The site on this target, a thioredoxin-like fold domain-containing protein from Bacillota, posed a problem of mixed chemistry. Greasy isoleucine and leucine side chains lay among an aspartate, a histidine and several basic residues, so a binder had to cover hydrocarbon without stranding the polar groups beside it.

Target sequence: MTVQLVEMKNPCQSCIIVSDLMISLFEKIKPEYPDVDFIITIIEKPEEIRKIQGLEVEIFPAVLINDEQITCGNILHRRQLKSYIDIRR

Starting design, an 89-residue minibinder: GPSEEEELIRRLARIVRRMMEAMRRILNELREQVDEDDEDMRELIEEYLEMLQFIESRQDKDSLAWYFAAYYILMKIYAQIMELVAELQ

Computed backbone of the complex, before any changes:
């Protein structure tokens, strides 16, 4: 199982704030999910977007679990993210 | 004299400050309503307080772009807090 945060290399200022919050969230819950791969993917060029399996809405930062897009630019809190992970385990 | 940009920054900073104060007040009131044994809800409230503190700690006092971004992100978090208020009703 993978939980992936996808972001653009040069994001807008609000995207930076969301990304920082989500990275902090990933680090906080990692210890509770030792079998889950938490991945940060940075897209440098627009053509690389097509290579992201499961990305349907190109609004960043985006959270994907395995090949399913969970968010597009919105903030998750700990309870939400854990719930998404738990029903997919 | 102070530029139009500097005046706009000061106005936005005041708005952002008042938003954060109002959101903290709502979160503190929620914390008083939640059962002492409901650790999940109490932890969620603390997480929102931590998000507000994080945003404040990343403040760039000379950046109009930062204050616009902060306002936008705070509106999103406010919406989530209001959903939490509704859940407790």
């Amino acid at each position: 199982m993978t939980v992936q945060l996808v972001e653009m290399k040069n994001p807008c200022q609000s995207c930076i704030i969301v990304s920082d919050l989500m990275i902090s969230l990933f680090e906080k819950i990692k210890p509770e999910y030792p079998d889950v791969d938490f991945i940060i993917t940075i897209i440098e060029k627009p053509e690389e977007i097509r290579k992201i399996q499961g990305l349907e809405v190109e609004i960043f930062p985006a959270v994907l679990i395995n090949d399913e897009q969970i968010t597009c630019g919105n903030i998750l809190h700990r309870r939400q993210l854990k719930s998404y992970i738990d029903i997919r385990r | 004299g102070p530029s139009e940009e500097e005046e706009l920054i000061r106005r936005l900073a005041r708005i952002v400050r008042r938003m954060m104060e109002a959101m903290r007040r709502i979160l503190n009131e929620l914390r008083e309503q939640v059962d002492e044994d409901d650790e999940d809800m109490r932890e969620l409230i603390e997480e929102y307080l931590e998000m507000l503190q994080f945003i404040e700690s990343r403040q760039d006092k000379d950046s109009l772009a930062w204050y616009f971004a902060a306002y936008y992100i705070l509106m999103k978090i406010y919406a989530q807090i209001m959903e939490l208020v509704a859940e407790l009703q």

All structures and outcomes here were computed, and they remain predictions untested by experiment.

The binder met the target with its second and third helices. On helix 2, Leu44 and Glu47 lay against the target's His77, Met51 and Phe54 covered its Leu21, and Glu43, Glu50 and Arg58 formed salt bridges with its Arg78, Lys28 and Asp20, respectively. Helix 3 ran from the target's Gln13 and Ser14 to its Ile75 loop. A script chose the substitutions, and each mutant was compared with the baseline, the best design up to that point.

When the binder underwent p.Phe54Tyr, p.Ala69Val and p.Lys76Glu, its complex was predicted to form less readily. Phe54 had rested on the target's Asp20 and Leu21, Ala69 had sat against its Gln13 and Ser14, and Lys76 had grazed its Gly73. The mutant could not be placed reliably, so the added hydroxyl, the extra bulk and the reversed charge all remained suspects.

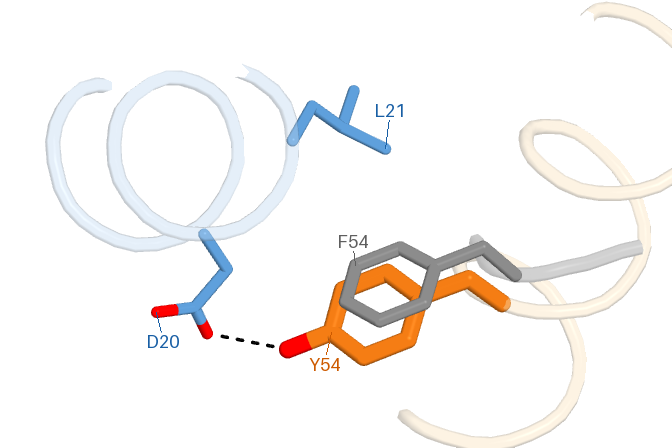
The p.Phe54Tyr substitution beside the target's Asp20 and Leu21, with the old side chain gray, the new one orange and target residues blue. Each close-up shows one of several predicted models, with close polar atoms joined by dashes; some don't hold up in repeat predictions, and the text doesn't count them.

Swapping in p.Leu44Thr, p.Tyr48Phe and p.Phe54Asn left predicted binding about level with the baseline. Thr44 still met the target's His77, Phe48 leaned on it more than tyrosine had, and Asn54 kept the target's Leu21 but left its Asp20. The binder's Asp38 gained a salt bridge to the target's Arg79, while Glu47 lost its hydrogen bond to the target's backbone and Asp40 approached the target's like-charged Glu32. Gains and losses may have cancelled, and the baseline stayed.

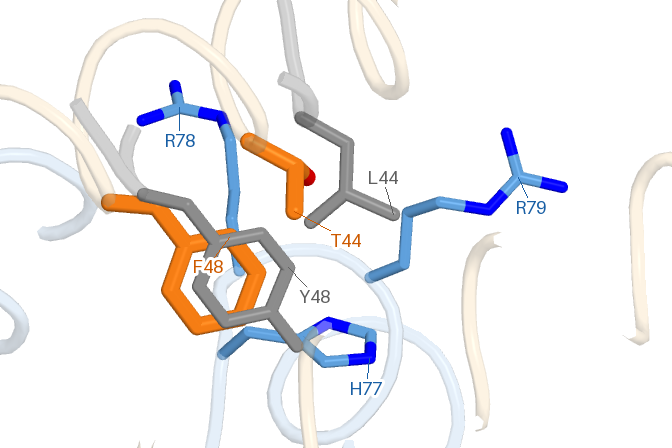
The p.Leu44Thr and p.Tyr48Phe substitutions near the target's His77, Arg78 and Arg79.

The pairing of p.Lys61Gln and p.Ile73Val improved predicted binding, and both were carried forward. Position 61, in a loop, had no lasting hold on the target with either residue. On helix 3, Val73 kept the target's Ser14 and Ile17 but no longer reached its Val18. A smaller side chain may have let the helix settle more comfortably, although the contacts did not explain the gain.

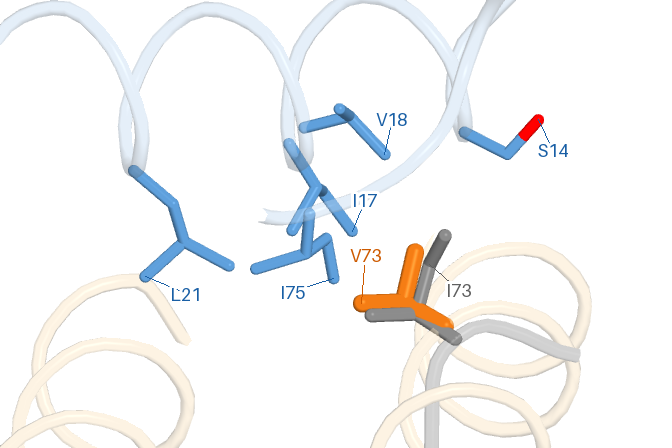
The p.Ile73Val substitution among the target's Ser14, Ile17 and Val18.

Once p.Leu44His and p.Ala69Tyr were introduced, the binder was expected to hold the target far more loosely. Leu44 had lain against the target's His77, and Ala69 against its Gln13 and Ser14. No dependable arrangement emerged for the mutant. A tyrosine ring plausibly overfilled a space suited to a methyl group, though the polar histidine could also have contributed.

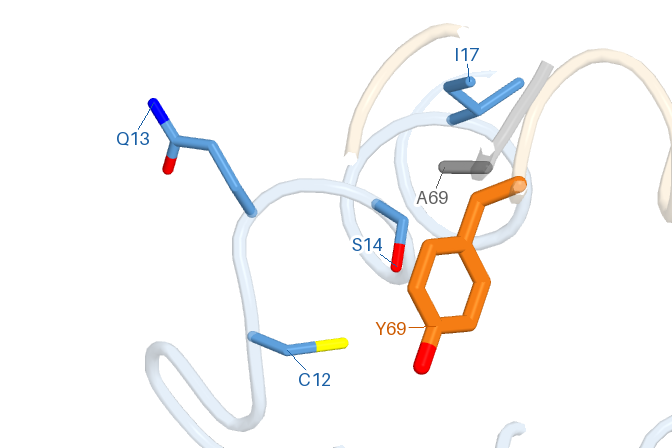
The p.Ala69Tyr substitution beside the target's Gln13, Ser14 and Ile17.

When p.Trp66Leu and p.Gln80Val were modeled, the complex was greatly destabilized, and its geometry became uncertain. Trp66 had only brushed the target's Gln13 and Ile17, whereas the binder's Gln80 had hydrogen-bonded to the backbone of the target's Ile75. Valine could not make that bond and was probably too short to offer much packing instead. Losing the large indole may have mattered too.

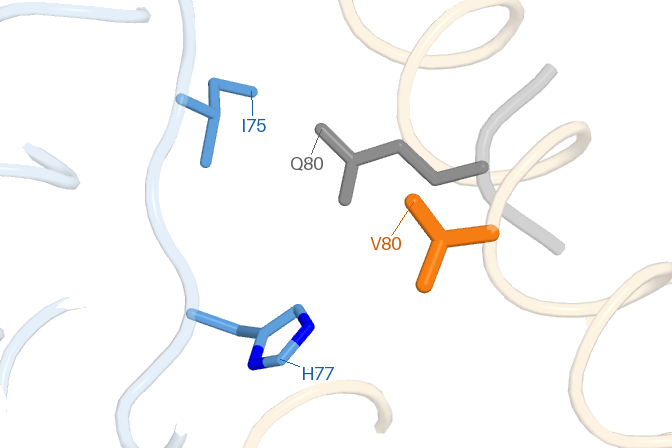
The p.Gln80Val substitution near the target's Ile75 and His77.

With p.Glu47Tyr and p.Phe54His, the complex was predicted to form less readily. Glu47 had lain along the target's His77 and Arg78 and hydrogen-bonded to the latter's backbone, while Phe54 had covered the target's Asp20 and Leu21. The mutant found no convincing position. Tyrosine was perhaps too large to reproduce that close approach to the backbone, but its effect could not be separated from the histidine's.

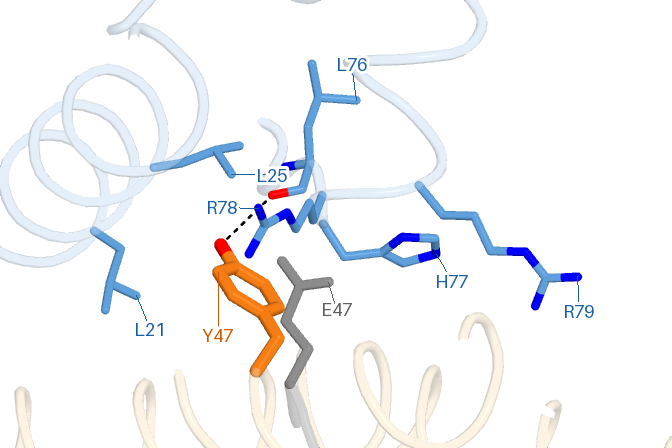
The p.Glu47Tyr substitution near the target's His77, Arg78 and Arg79.

Swapping in p.Ala69Ser and p.Gln80Tyr gave a weaker predicted binder. Ser69 added a hydrogen bond to the backbone of the target's Ser14. Tyr80 kept the bond to the target's Ile75 backbone, lay against its His77 and Gln80, and hydrogen-bonded to that glutamine. However, the binder's Val73 left the target's Ser14, and Ile77 left its Ile75. The new bonds may not have repaid the cost of taking hydroxyls out of water.

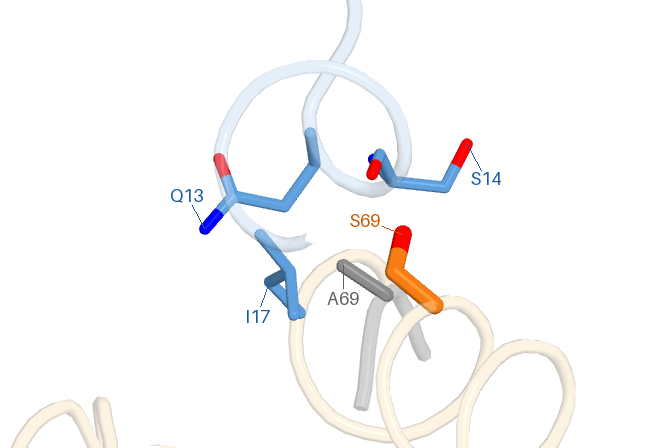
The p.Ala69Ser substitution beside the target's Gln13, Ser14 and Ile17.

The combination of p.Leu44Ile and p.Ile55Thr worsened predicted binding. Leu44 had touched the target's His77, and Ile55 had skimmed its Ile17 and Leu21. The mutant's placement was too uncertain to yield contacts. Threonine may have weakened the greasy edge of the interface or the binder's own core, while isoleucine altered the shape offered at position 44.

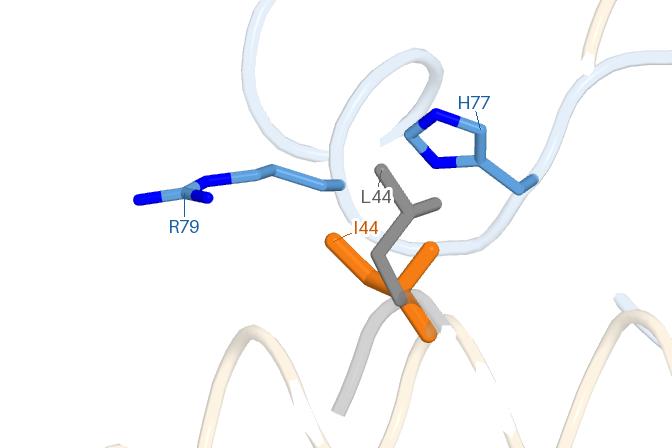
The p.Leu44Ile substitution near the target's His77 and Arg79.

Once p.Glu47Tyr was combined with p.Trp66Thr, the binder was predicted to bind far more loosely, with no trustworthy docking geometry. The glutamate that bonded to the backbone of the target's Arg78 was gone, as was the tryptophan's light touch on the target's Gln13 and Ile17. That touch seemed too slight to explain much, so Trp66 may have been supporting the binder's own fold.

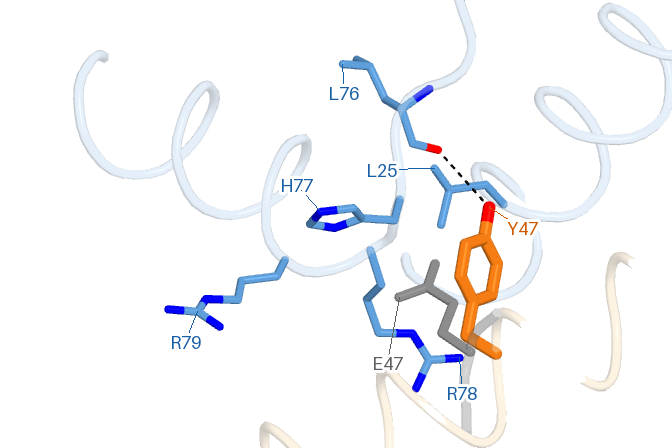
The p.Glu47Tyr substitution beside the target's Leu76, His77 and Arg78.

When p.Lys76Ser and p.Gln80Met were modeled, the complex was essentially unaffected, and the baseline was retained. Ser76 gave up the lysine's faint contact with the target's Gly73 and Asn74. Met80 replaced the hydrogen bond to the target's Ile75 with packing against its Ile75 and His77. Elsewhere, the binder's Glu87 gained a salt bridge to the target's Arg79, and Tyr72 left its Ser14. The hydrogen bond at position 80 therefore appeared replaceable.

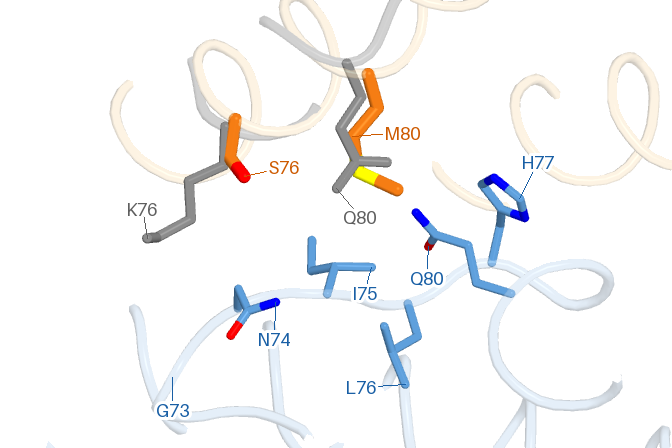
The p.Gln80Met and p.Lys76Ser substitutions along the target's Asn74, Ile75 and His77.

When the binder underwent p.Glu47Asn and p.Gln80Phe, its complex was predicted to form far more readily, and this mutant became the baseline. Asn47 left the target's His77 but preserved the hydrogen bond to its Arg78 backbone with a shorter, neutral side chain. Phe80 exchanged a hydrogen bond for a broad seat on the target's Ile75, His77 and Gln80. The binder's Leu44 and Glu87 now engaged the target's Arg79, the latter through a salt bridge, although Val73 and Ile77 again slipped from the target's Ser14 and Ile75. A ring without tyrosine's hydroxyl plausibly suited this partly greasy patch, but neither substitution was tested alone.

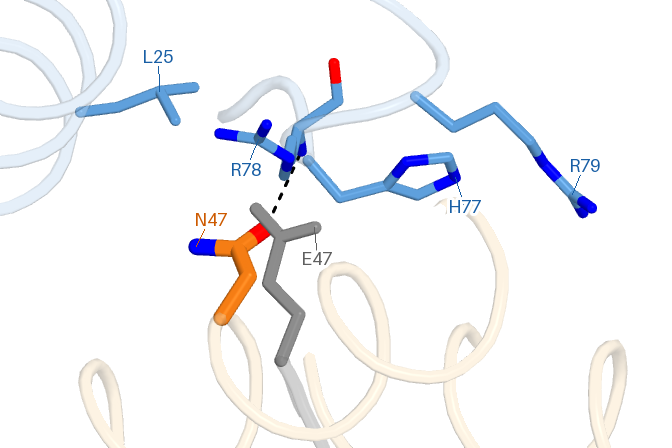
The p.Glu47Asn substitution near the target's His77, Arg78 and Arg79.

Swapping in p.Trp66Leu and p.Lys76Gln produced a much weaker predicted binder, whose position on the target was unresolved. In the baseline, Trp66 had rested on the target's Gln13, and Lys76 on its Asn74. Since an earlier mutant had tolerated serine at position 76, suspicion fell mainly on the tryptophan, whose every replacement had accompanied a large loss.

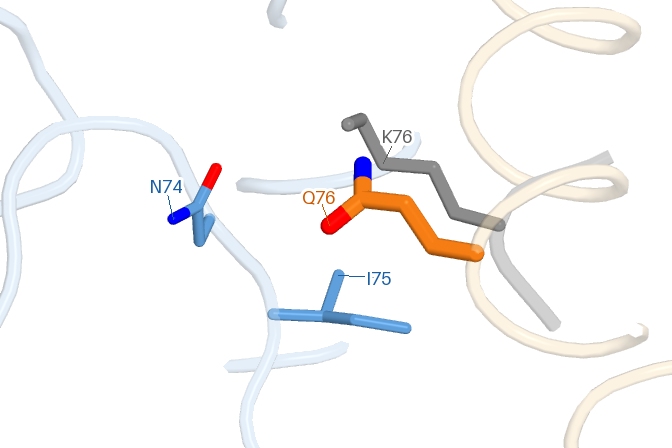
The p.Lys76Gln substitution beside the target's Asn74 and Ile75.

The pairing of p.Ala65Val and p.Glu87Asp sharply worsened predicted binding. Val65 made fuller contact with the target's Gln13 than alanine had, but Asp87 lost the salt bridge to the target's Arg79, presumably because it was one methylene shorter. A new bridge from the binder's Glu43 to the target's Lys82 did not compensate. Valine's poor fit with helical backbones may have added to the cost.

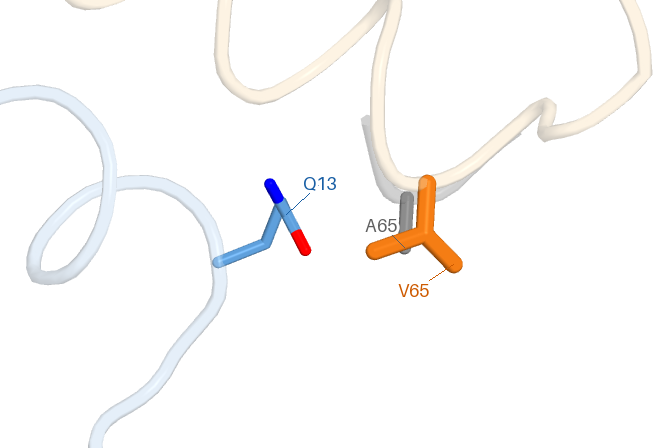
The p.Ala65Val substitution beside the target's Gln13.

Once p.Leu44Asp and p.Ile55Trp were introduced, the binder was expected to grip far more loosely, and it could not be positioned with any certainty. Leu44 had spanned the target's His77 and Arg79, while Ile55 had just reached its Ile17. Aspartate might have seemed a match for the arginine, but it removed hydrocarbon contact, and tryptophan may have crowded its neighbors.

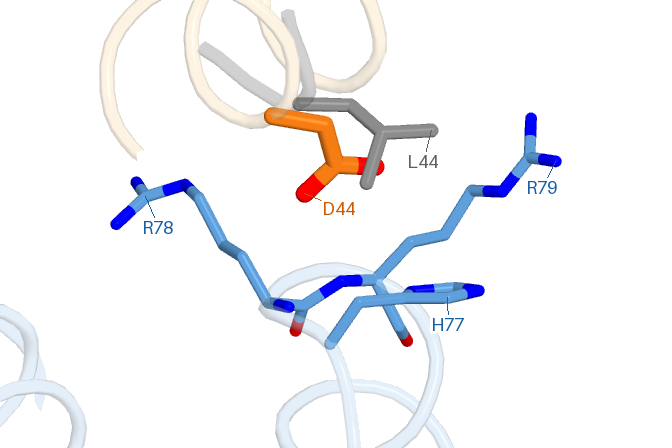
The p.Leu44Asp substitution near the target's His77, Arg78 and Arg79, with the mutant laid onto the earlier design's pose.

When p.Leu44Ile, p.Ile55Glu and p.Phe80Met were modeled, the complex was severely destabilized and had no well-defined arrangement. The mutant reshaped the side chain facing the target's His77 and Arg79, put a charge near its Ile17, and removed the ring from its Ile75, His77 and Gln80. Methionine had been tolerated before, though only against a weaker baseline, and any of these substitutions could have contributed.

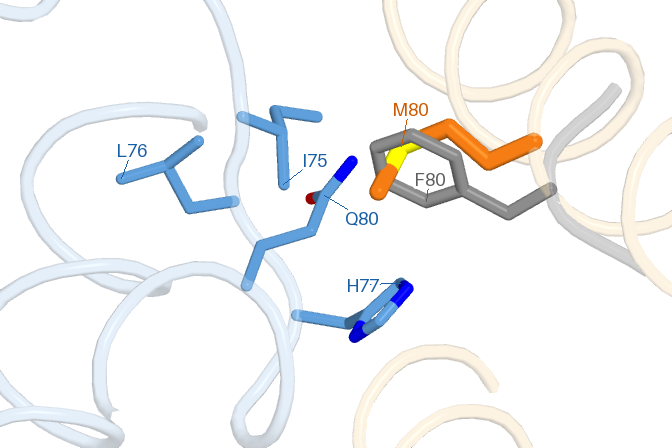
The p.Phe80Met substitution beside the target's Ile75, His77 and Gln80.

With p.Glu50Asp, p.Phe54Ile and p.Ala65Glu, the complex was predicted to form more readily, and all three were carried forward. Asp50 kept the salt bridge to the target's Lys28 and added a hydrogen bond to its Ser24. Ile54 stayed on the target's Leu21 while leaving its Asp20, perhaps a tidier match of hydrocarbon to hydrocarbon. Glu65 lay against the target's Gln13, as valine had, but with a polar side chain better suited to a helix. The credit could not be divided among them.

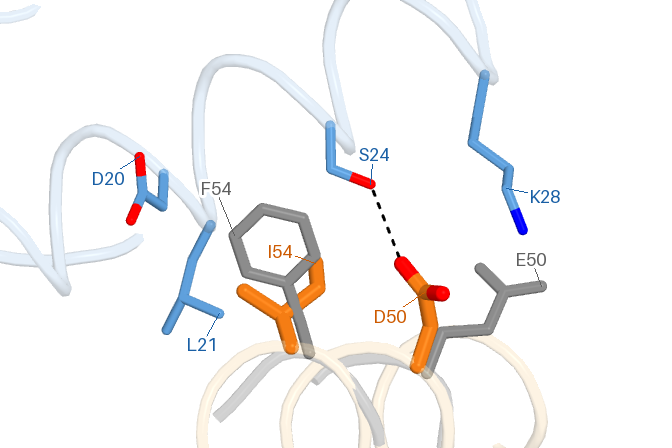
The p.Phe54Ile and p.Glu50Asp substitutions facing the target's Asp20, Leu21, Ser24 and Lys28.

Swapping in p.Ile54Asp and p.Ile77Asn gave a far weaker predicted binder, with no reliable placement. Ile54 had covered the target's Leu21, and Ile77 had lightly contacted its Leu21 and Ile75. Neutral asparagine had been tolerated at position 54, so the problem there may have been a negative charge near the target's Leu21 and Asp20. Asn77 also removed hydrocarbon from the same greasy patch.

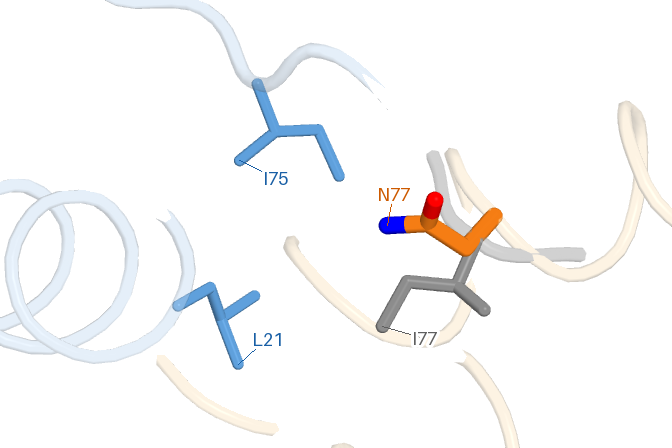
The p.Ile54Asp mutant's p.Ile77Asn substitution near the target's Leu21 and Ile75, laid onto the earlier design's pose.

The best design overall carried p.Glu47Asn, p.Glu50Asp, p.Phe54Ile, p.Lys61Gln, p.Ala65Glu, p.Ile73Val and p.Gln80Phe. It was predicted to bind far better than the starting design, and its interface was modeled with confidence.

Final sequence: GPSEEEELIRRLARIVRRMMEAMRRILNELREQVDEDDEDMRELIENYLDMLQIIESRQDQDSLEWYFAAYYVLMKIYAFIMELVAELQ

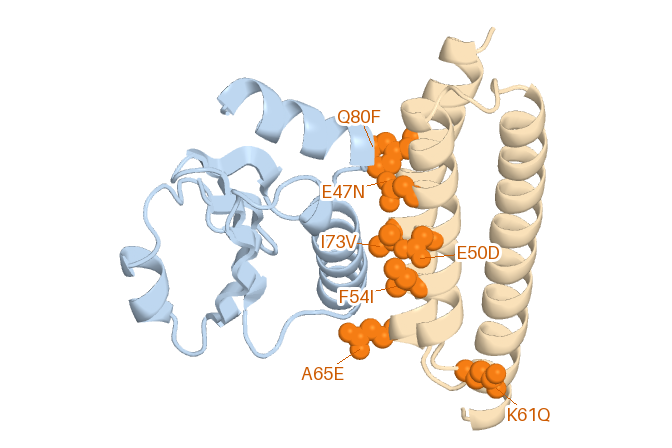
The whole final complex, with the target pale blue, the binder pale orange and side chains that differ from the start shown as orange spheres.

Taken together, the predictions favored a nonpolar center, with the binder's Met51 and Ile54 over the target's Leu21, and Ile55 and Val73 against its Ile17. Around the target's His77, they favored Leu44, Tyr48 and a phenylalanine at position 80, alongside a compact hydrogen-bonding residue at position 47 for the backbone of the target's Arg78. At the rim, they favored complementary charges of suitable reach: Asp50 for the target's Lys28, Arg58 for its Asp20 and Glu87 for its Arg79. Near the target's Gln13, the preferred set was Glu65, Trp66 and a small Ala69.

The predictions disfavored mutants that enlarged Ala69, replaced Trp66 or Ile55, shortened Glu87, put tyrosine at position 47, placed aspartate at 44 or 54, or made position 77 polar. Because the substitutions always came in groups, these preferences were inferences about each position, best supported where they recurred with different partners.